# A nanobody on the helix and sheet of a DUF6841 protein

The surface this nanobody covers, on a DUF6841 domain-containing protein, combines a helix rich in charged side chains with neighbouring strands that carry both hydrophobic and polar ones. The binder's CDR2 loop lies across both, with CDR1, CDR3 and some framework residues around it.

Target sequence: MDPSTESFDADDVQTFLTTYGVALSTGDLDTIGESYAFPALVVGSTGSVLLADPEDVRESTTETARGFRERGLVGVVAHLEDVEEVGDALVWARVRWSYRDEYANEQEAQEVRYLLRRARDTFEVCVAAPVTP

Starting nanobody: EVQLVESGGGLVQAGESLRLSCAASGSLSRSYGVGWYRQPPGKQREGVAAIYWLELLLYAESVKGRFAISKANAKNTVYLQMNSLRPEDTAVYYCKVGQSGRDYWGQGTQVTVSS

Co-folded model of the target and the binder:
């Protein structure tokens, strides 16, 4: 056994989320599409949506980015609030997204819970569950 | 192409509530950016409320706390619950769906709030 543990590193999860946030804020649709395991599931308060391929994610991301531009939101920052390992390959993550203007003032926020799977050097989203306040 | 039909507008007194509906010809379950805009008399159209992917809700500051947007995927319908209405909320309200950089608009429904 090496001197470190074999558990997931929360810093690795944070890095994945930061990369995703930057991709969303800059409109990097390829990175966004590559961040999901397909099929993936969005579980909302009124039902579930199956994401079958990267185009499903890219179209929705495009419209969200347009909404951000209308509101002057240029920063997308992830605050990882909780990580729970599920075996050696899966993790539940509770994330607070902070959406910020050009002065770094938070204008909107959203909590999402994710089931992530380790994939090569990073993670992929298997389930996304927005948390309605 | 998405076709949108608004309903639920009308004349109400200040302080009352009204619920607008927007029926879409196709599924809204994929969250293509759906929302409500309004055009007050003599003014340009302005955004009111929208639902984006992952149920992200964005509201105009002037309506926060009074209006609530929701979506019923089973009915392909978006709603706008408008509480505590004020005369300045008087406008034609439009439903919009954004898809692949294009906007699809309904024909609008009139909301008139009297003192």
């Amino acid at each position: 056994m090496d001197p470190s543990t074999e558990s997931f590193d929360a810093d690795d999860v944070q890095t994945f989320l930061t990369t995703y946030g930057v991709a969303l804020s800059t409109g990097d649709l390829d990175t966004i599409g590559e961040s999901y395991a397909f099929p993936a599931l969005v579980v909302g308060s009124t039902g579930s949506v199956l994401l079958a391929d990267p185009e499903d994610v890219r179209e929705s991301t495009t419209e969200t980015a347009r909404g951000f531009r209308e509101r002057g939101l240029v920063g997308v920052v992830a605050h990882l609030e909780d990580v729970e390992e599920v075996g050696d390959a899966l993790v539940w993550a509770r994330v607070r997204w902070s959406y910020r203007d050009e002065y770094a003032n938070e204008q909107e926020a959203q909590e999402v819970r994710y089931l992530l799977r380790r994939a090569r050097d990073t993670f992929e989203v298997c389930v996304a569950a927005p948390v309605t306040p | 192409e998405v076709q949108l039909v608004e309903s639920g507008g009308g004349l109400v007194q200040a302080g009352e509530s009204l619920r607008l509906s927007c029926a879409a010809s196709g599924s809204l379950s994929r969250s293509y950016g759906v929302g409500w805009y309004r055009q007050p008399p003599g003014k340009q159209r302005e955004g009111v409320a929208a639902i984006y992917w992952l149920e992200l809700l964005l509201y105009a500051e002037s309506v926060k706390g009074r209006f609530a947007i929701s979506k019923a995927n089973a009915k392909n319908t978006v709603y706008l619950q408008m509480n505590s209405l004020r005369p300045e909320d008087t406008a034609v309200y439009y439903c919009k769906v954004g898809q692949s950089g294009r906007d699809y608009w309904g024909q609008g429904t009139q909301v008139t709030v009297s003192s």

Residues are numbered sequentially along each chain, not by an antibody scheme. All structures and binding outcomes here come from prediction, not measurement. Every swap is in the binder, and each mutant is built on, and compared with, the best design so far.

## CDR2 along the helix

Y52N makes predicted binding much weaker. The binder's tyrosine lies against target E63, T64 and G67, and the mutant cannot be placed reliably on the target. Asparagine is probably too small and polar to replace a ring spread over a turn of helix.

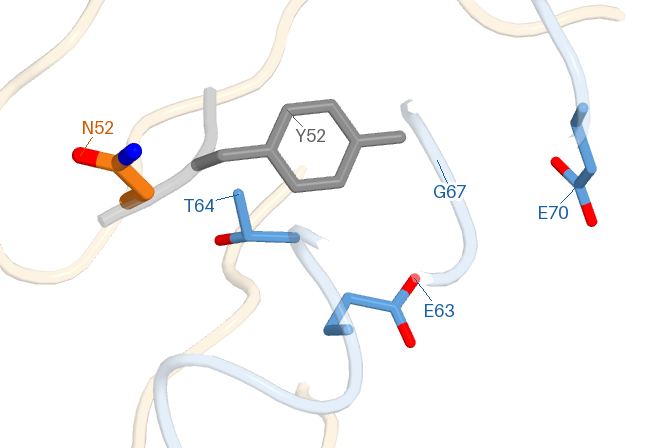
Y52N beside target E63, T64, G67 and E70, with the old side chain gray, the new one orange and target residues blue. Throughout, dashed lines are the polar contacts of just the one model drawn; the description keeps to bonds found in a majority of the models.

With L58F and G98D together, computed binding goes down. Binder L58 rests on target G67, R71 and E108, while binder G98, in CDR3, only grazes target E63. The mutant's placement is uncertain. The ring may crowd its site, or the aspartate may repel E63.

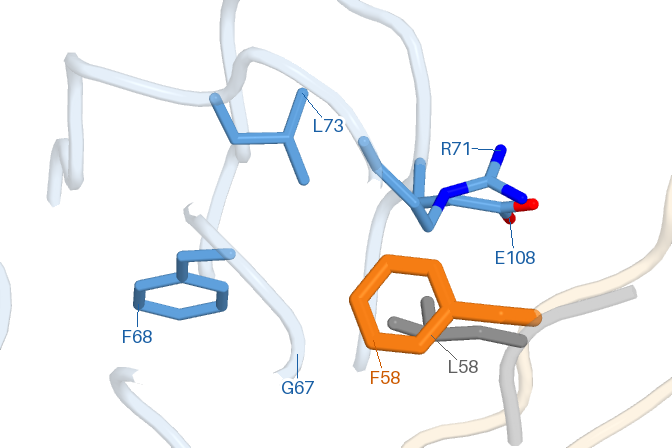
L58F with target G67, F68, R71, L73 and E108.

L56F underperforms by a wide margin in silico. The leucine nestles against target F68, Y99 and Q110, and no dependable complex emerges with phenylalanine. Both are hydrophobic, so the likely problem is the size and shape of the rigid ring.

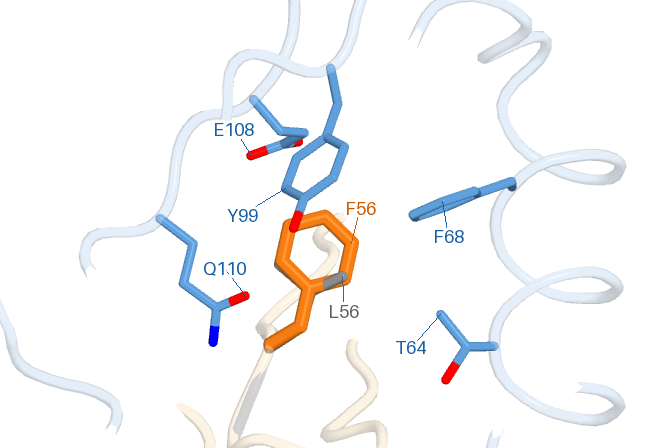
L56F among target T64, F68, Y99, E108 and Q110.

Pairing L58Q with Q99Y gives much lower predicted affinity. The first swap puts a polar group where leucine meets target G67, R71 and E108; the second enlarges a CDR3 residue that just brushes target E59 and E63. With no trustworthy structure, neither can be singled out.

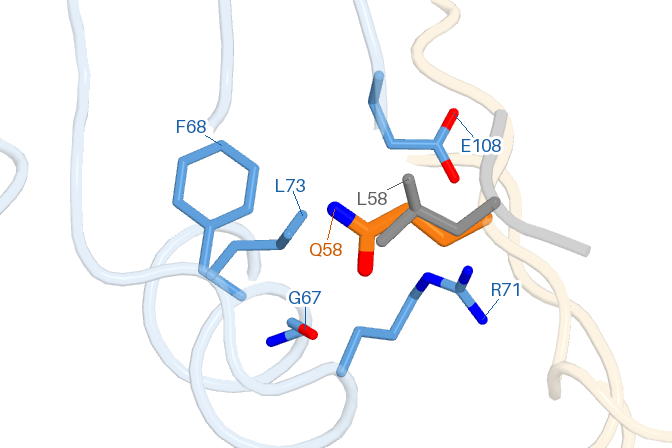
L58Q near target G67, F68, R71, L73 and E108.

## Where the sheet meets the helix

W53F sends computed binding sharply up, and this mutant becomes the best design so far. Tryptophan touches target Y36, V42, L51, V57 and S60, whereas phenylalanine keeps just V42, L51 and S60. Touching more residues need not mean fitting better: the smaller ring may let the loop settle more comfortably. In this design, binder L58 also reaches target F68 and L73.

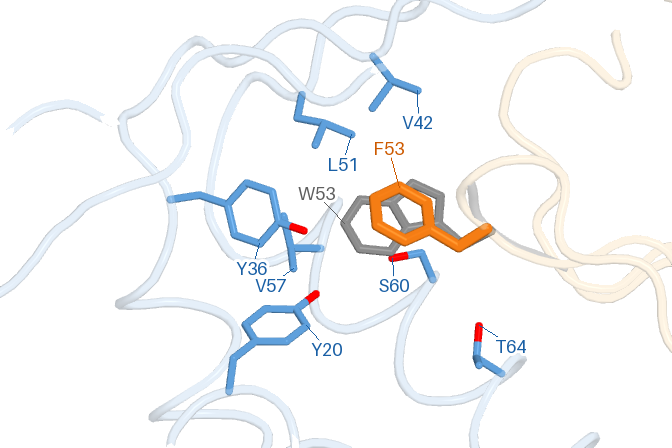
W53F amid target Y20, Y36, V42, L51, V57, S60 and T64.

## Around the target's F68 and R71

For L58Q alone, now alongside F53, predicted binding is weaker. Glutamine hydrogen-bonds to target R71 and still touches E108, but gives up G67, F68 and L73. Binder S100 also gains a hydrogen bond to target E59. The new polar contacts apparently do not repay the lost hydrophobic packing.

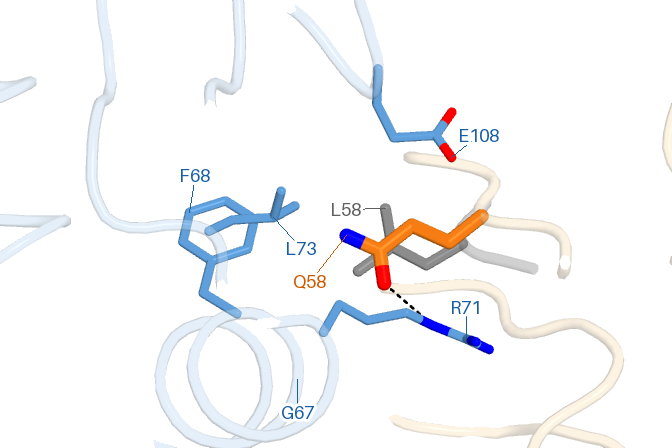
L58Q with target G67, F68, R71, L73 and E108.

L56D with L58T lowers predicted affinity greatly. The aspartate forms a salt bridge with target R71, but leaves F68 and Y99 and sits near the like-charged E108. Threonine touches only R71. Binder Y52 loses target E63 and T64, and binder K64 loses its salt bridge to target E108. Despite new polar contacts from CDR3, stripping both leucines from this hydrophobic patch seems costly.

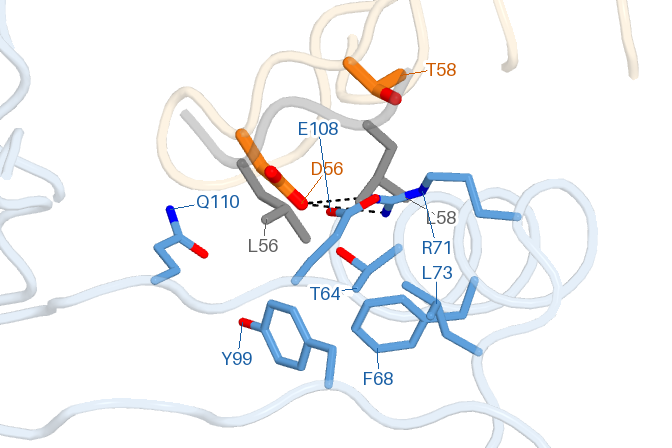
L56D and L58T with target T64, F68, R71, L73, Y99, E108 and Q110.

L58I leaves computed binding about level, so leucine stays. Isoleucine holds on to target F68 and R71 while losing G67, L73 and E108. This suggests that a branched hydrocarbon against F68 and R71 supplies much of what the position needs.

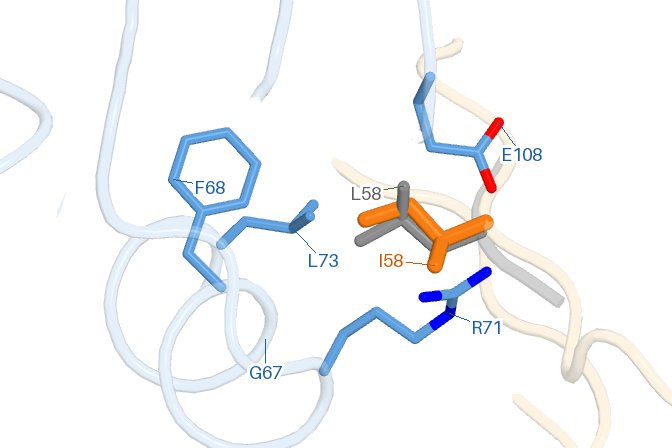
L58I beside target G67, F68, R71, L73 and E108.

With Y59Q, predicted binding is far weaker. Binder Y59 hydrogen-bonds to target R71 through its backbone, which glutamine could also do, yet the mutant has no well-defined position on the target. The contacts do not explain this; perhaps the ring supports the nanobody's own structure.

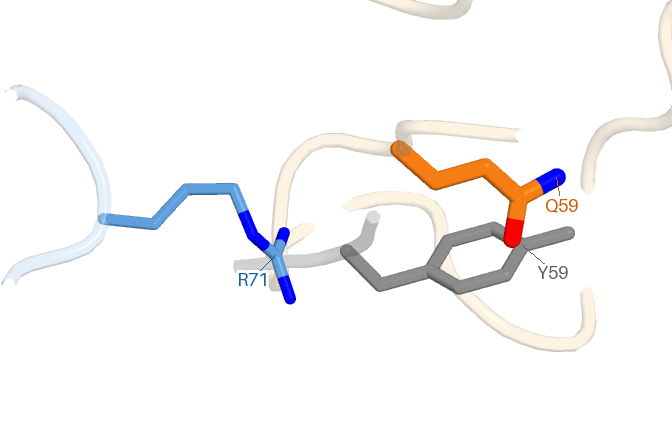
Y59Q next to target R71.

L58P badly underperforms in silico. Leucine's packing from target G67 to L73, and on E108, gives way to a complex too uncertain to interpret. Proline has little reach, lacks a backbone NH and restricts the chain, so it may distort this part of CDR2.

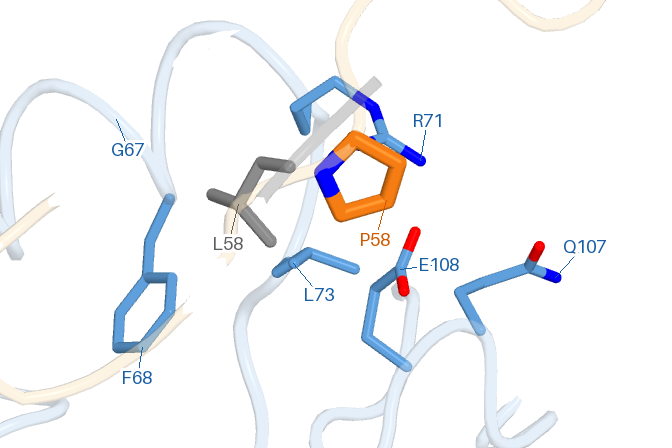
L58P, laid onto the earlier design's pose, with target G67, F68, R71, L73, Q107 and E108.

Computed binding goes steeply down with L58N. Asparagine touches target R71 and hydrogen-bonds to E108, but abandons G67, F68 and L73. Farther away, binder Y37 loses target E70 and binder Y52 loses target G67. As with glutamine, an amide seems a poor trade for hydrocarbon, and here the disturbance spreads along the helix.

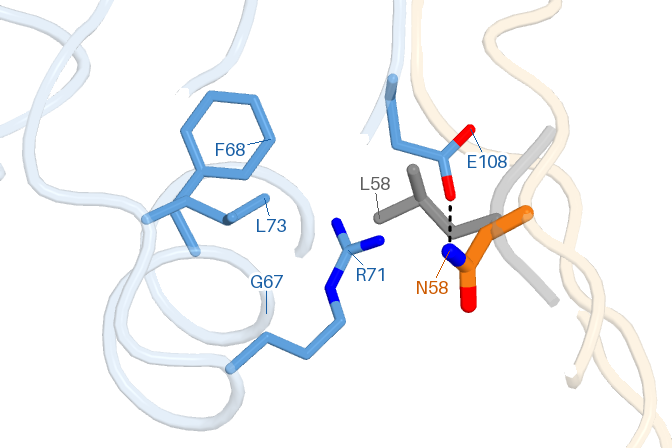
L58N among target G67, F68, R71, L73 and E108.

## The target's E63 and the S45 loop

G33F, in CDR1, yields much lower predicted affinity. Glycine scarcely reaches target E63, and phenylalanine does lie against it. However, binder Y37 loses its hydrogen bond and packing with target E70, and binder L54 loses target V112. The added bulk may wedge the partners out of alignment.

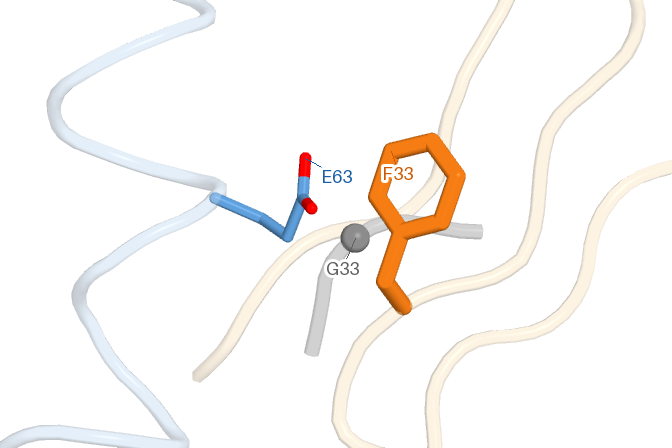
G33F beside target E63.

When E55L is combined with G98A, predicted binding is weaker. Binder E55 packs against target G44 and P130 and hydrogen-bonds to T132 and to the side chain and backbone of S45. Leucine, unable to make those bonds, keeps only P130. Alanine now touches target E63, and binder K96 gains a salt bridge to that residue. The lost hydrogen bonds are the likelier cause, though neither swap is tested alone.

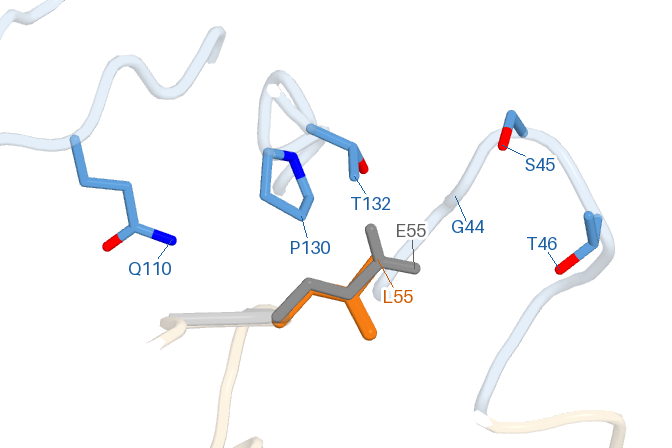
E55L with target G44, S45, T46, Q110, P130 and T132.

The mutant with Y32S and G98A outperforms the best design so far in silico, and both swaps are carried forward. Serine gives up tyrosine's contact with target S60 but keeps E63. Alanine again meets target E63, and the salt bridge from binder K96 reappears. Small side chains may let CDR1 and CDR3 close around this glutamate, but the gain belongs to the pair.

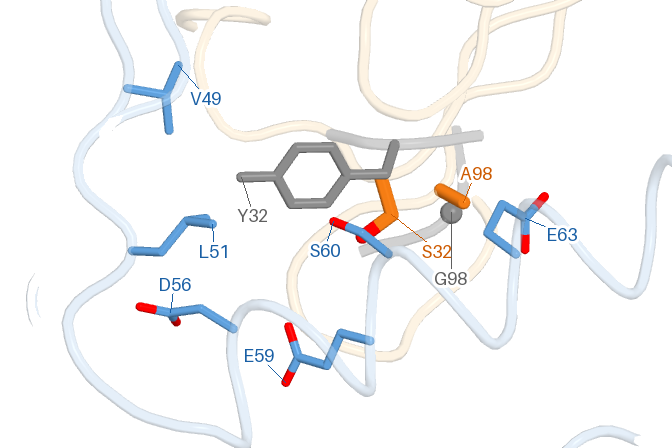
Y32S and G98A with target V49, L51, D56, E59, S60 and E63.

## Across the CDR2 footprint

L58M together with Y59R drives computed binding far down. Methionine retains only target F68 from leucine's contacts. Binder Y59 by now only skims target R71 and E108, and arginine makes backbone hydrogen bonds to both. The whole nanobody shifts, though, and binder N73 loses its hydrogen bond to target T46. Either swap could be behind the movement.

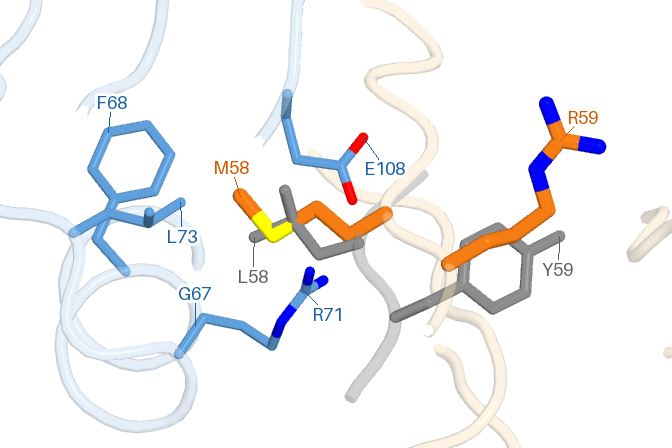
L58M and Y59R near target G67, F68, R71, L73 and E108.

Predicted affinity is much lower for S32A with F53R. Binder S32 sits against target E63 and binder F53 against target V42, L51 and S60; the mutant has no reliable placement. Pushing a charge against valine and leucine looks more disruptive than removing a hydroxyl, although the two effects are not separated.

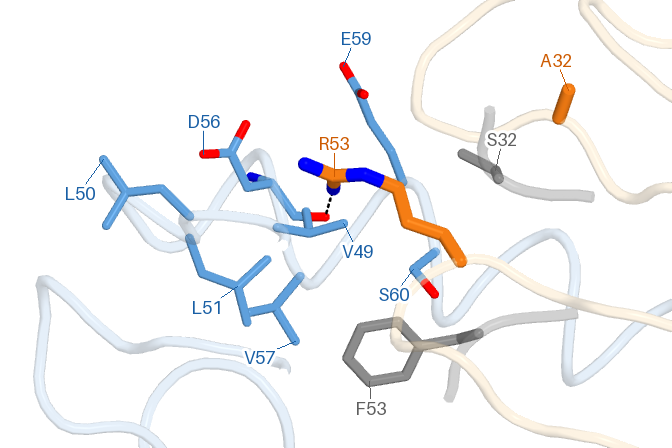
F53R and S32A with target V49, L50, L51, D56, V57, E59 and S60.

L56Y plus G101R makes predicted binding far weaker. Tyrosine keeps leucine's contacts with target F68, Y99 and Q110 and adds E108. Where glycine hardly touched target E59, arginine forms a salt bridge with the target's E55 but approaches the target's positively charged R58. Meanwhile, binder L58 loses target F68, and binder Y37 loses target E70. A ring at 56 may displace its neighbour, consistent with L56F, but the arginine could also contribute.

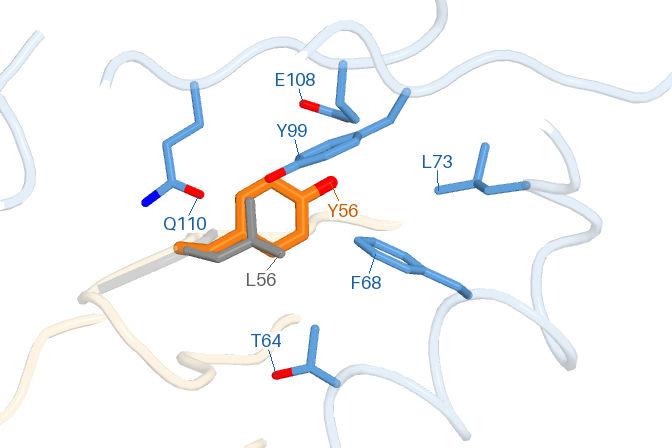
L56Y among target T64, F68, L73, Y99, E108 and Q110.

## What this target wants from a binder

The best design overall carries Y32S, W53F and G98A. Its interface is modelled with confidence, and its predicted binding is much stronger than that of the starting nanobody.

Final nanobody: EVQLVESGGGLVQAGESLRLSCAASGSLSRSSGVGWYRQPPGKQREGVAAIYFLELLLYAESVKGRFAISKANAKNTVYLQMNSLRPEDTAVYYCKVAQSGRDYWGQGTQVTVSS

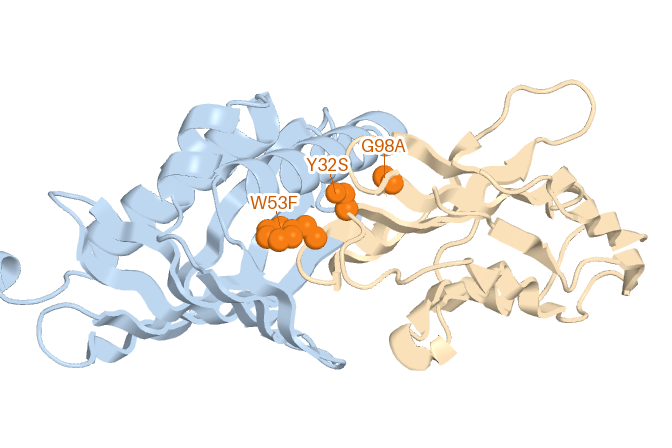
The whole final complex, with the target pale blue, the binder pale orange and the side chains that differ from the start as orange spheres.

The predictions favor a closely fitted, largely hydrophobic CDR2. They prefer tyrosine at binder position 52 along the helix, phenylalanine at 53 against target V42 and L51, and leucine at 56 against target F68 and Y99. Position 58 suits leucine or isoleucine, covering target F68 and R71. Binder E55 appears worth keeping for its hydrogen bonds to target S45, as does Y59 for less clear reasons. Near target E63, they favor small residues: G33, and S32 paired with A98.

Other binder residues contribute modelled contacts but are never swapped. L54 lies on the sheet, R30, K64, K96 and D103 form salt bridges with target D56, E108, E63 and R66 respectively, and Y37 hydrogen-bonds to target E70.

The predictions argue against rings at 33 or 56, amides or proline at 58, and asparagine at 52. Paired swaps also caution against charges at 53 or 56. On this surface, a new hydrogen bond or salt bridge is not expected to help much if it comes at the cost of the hydrophobic fit.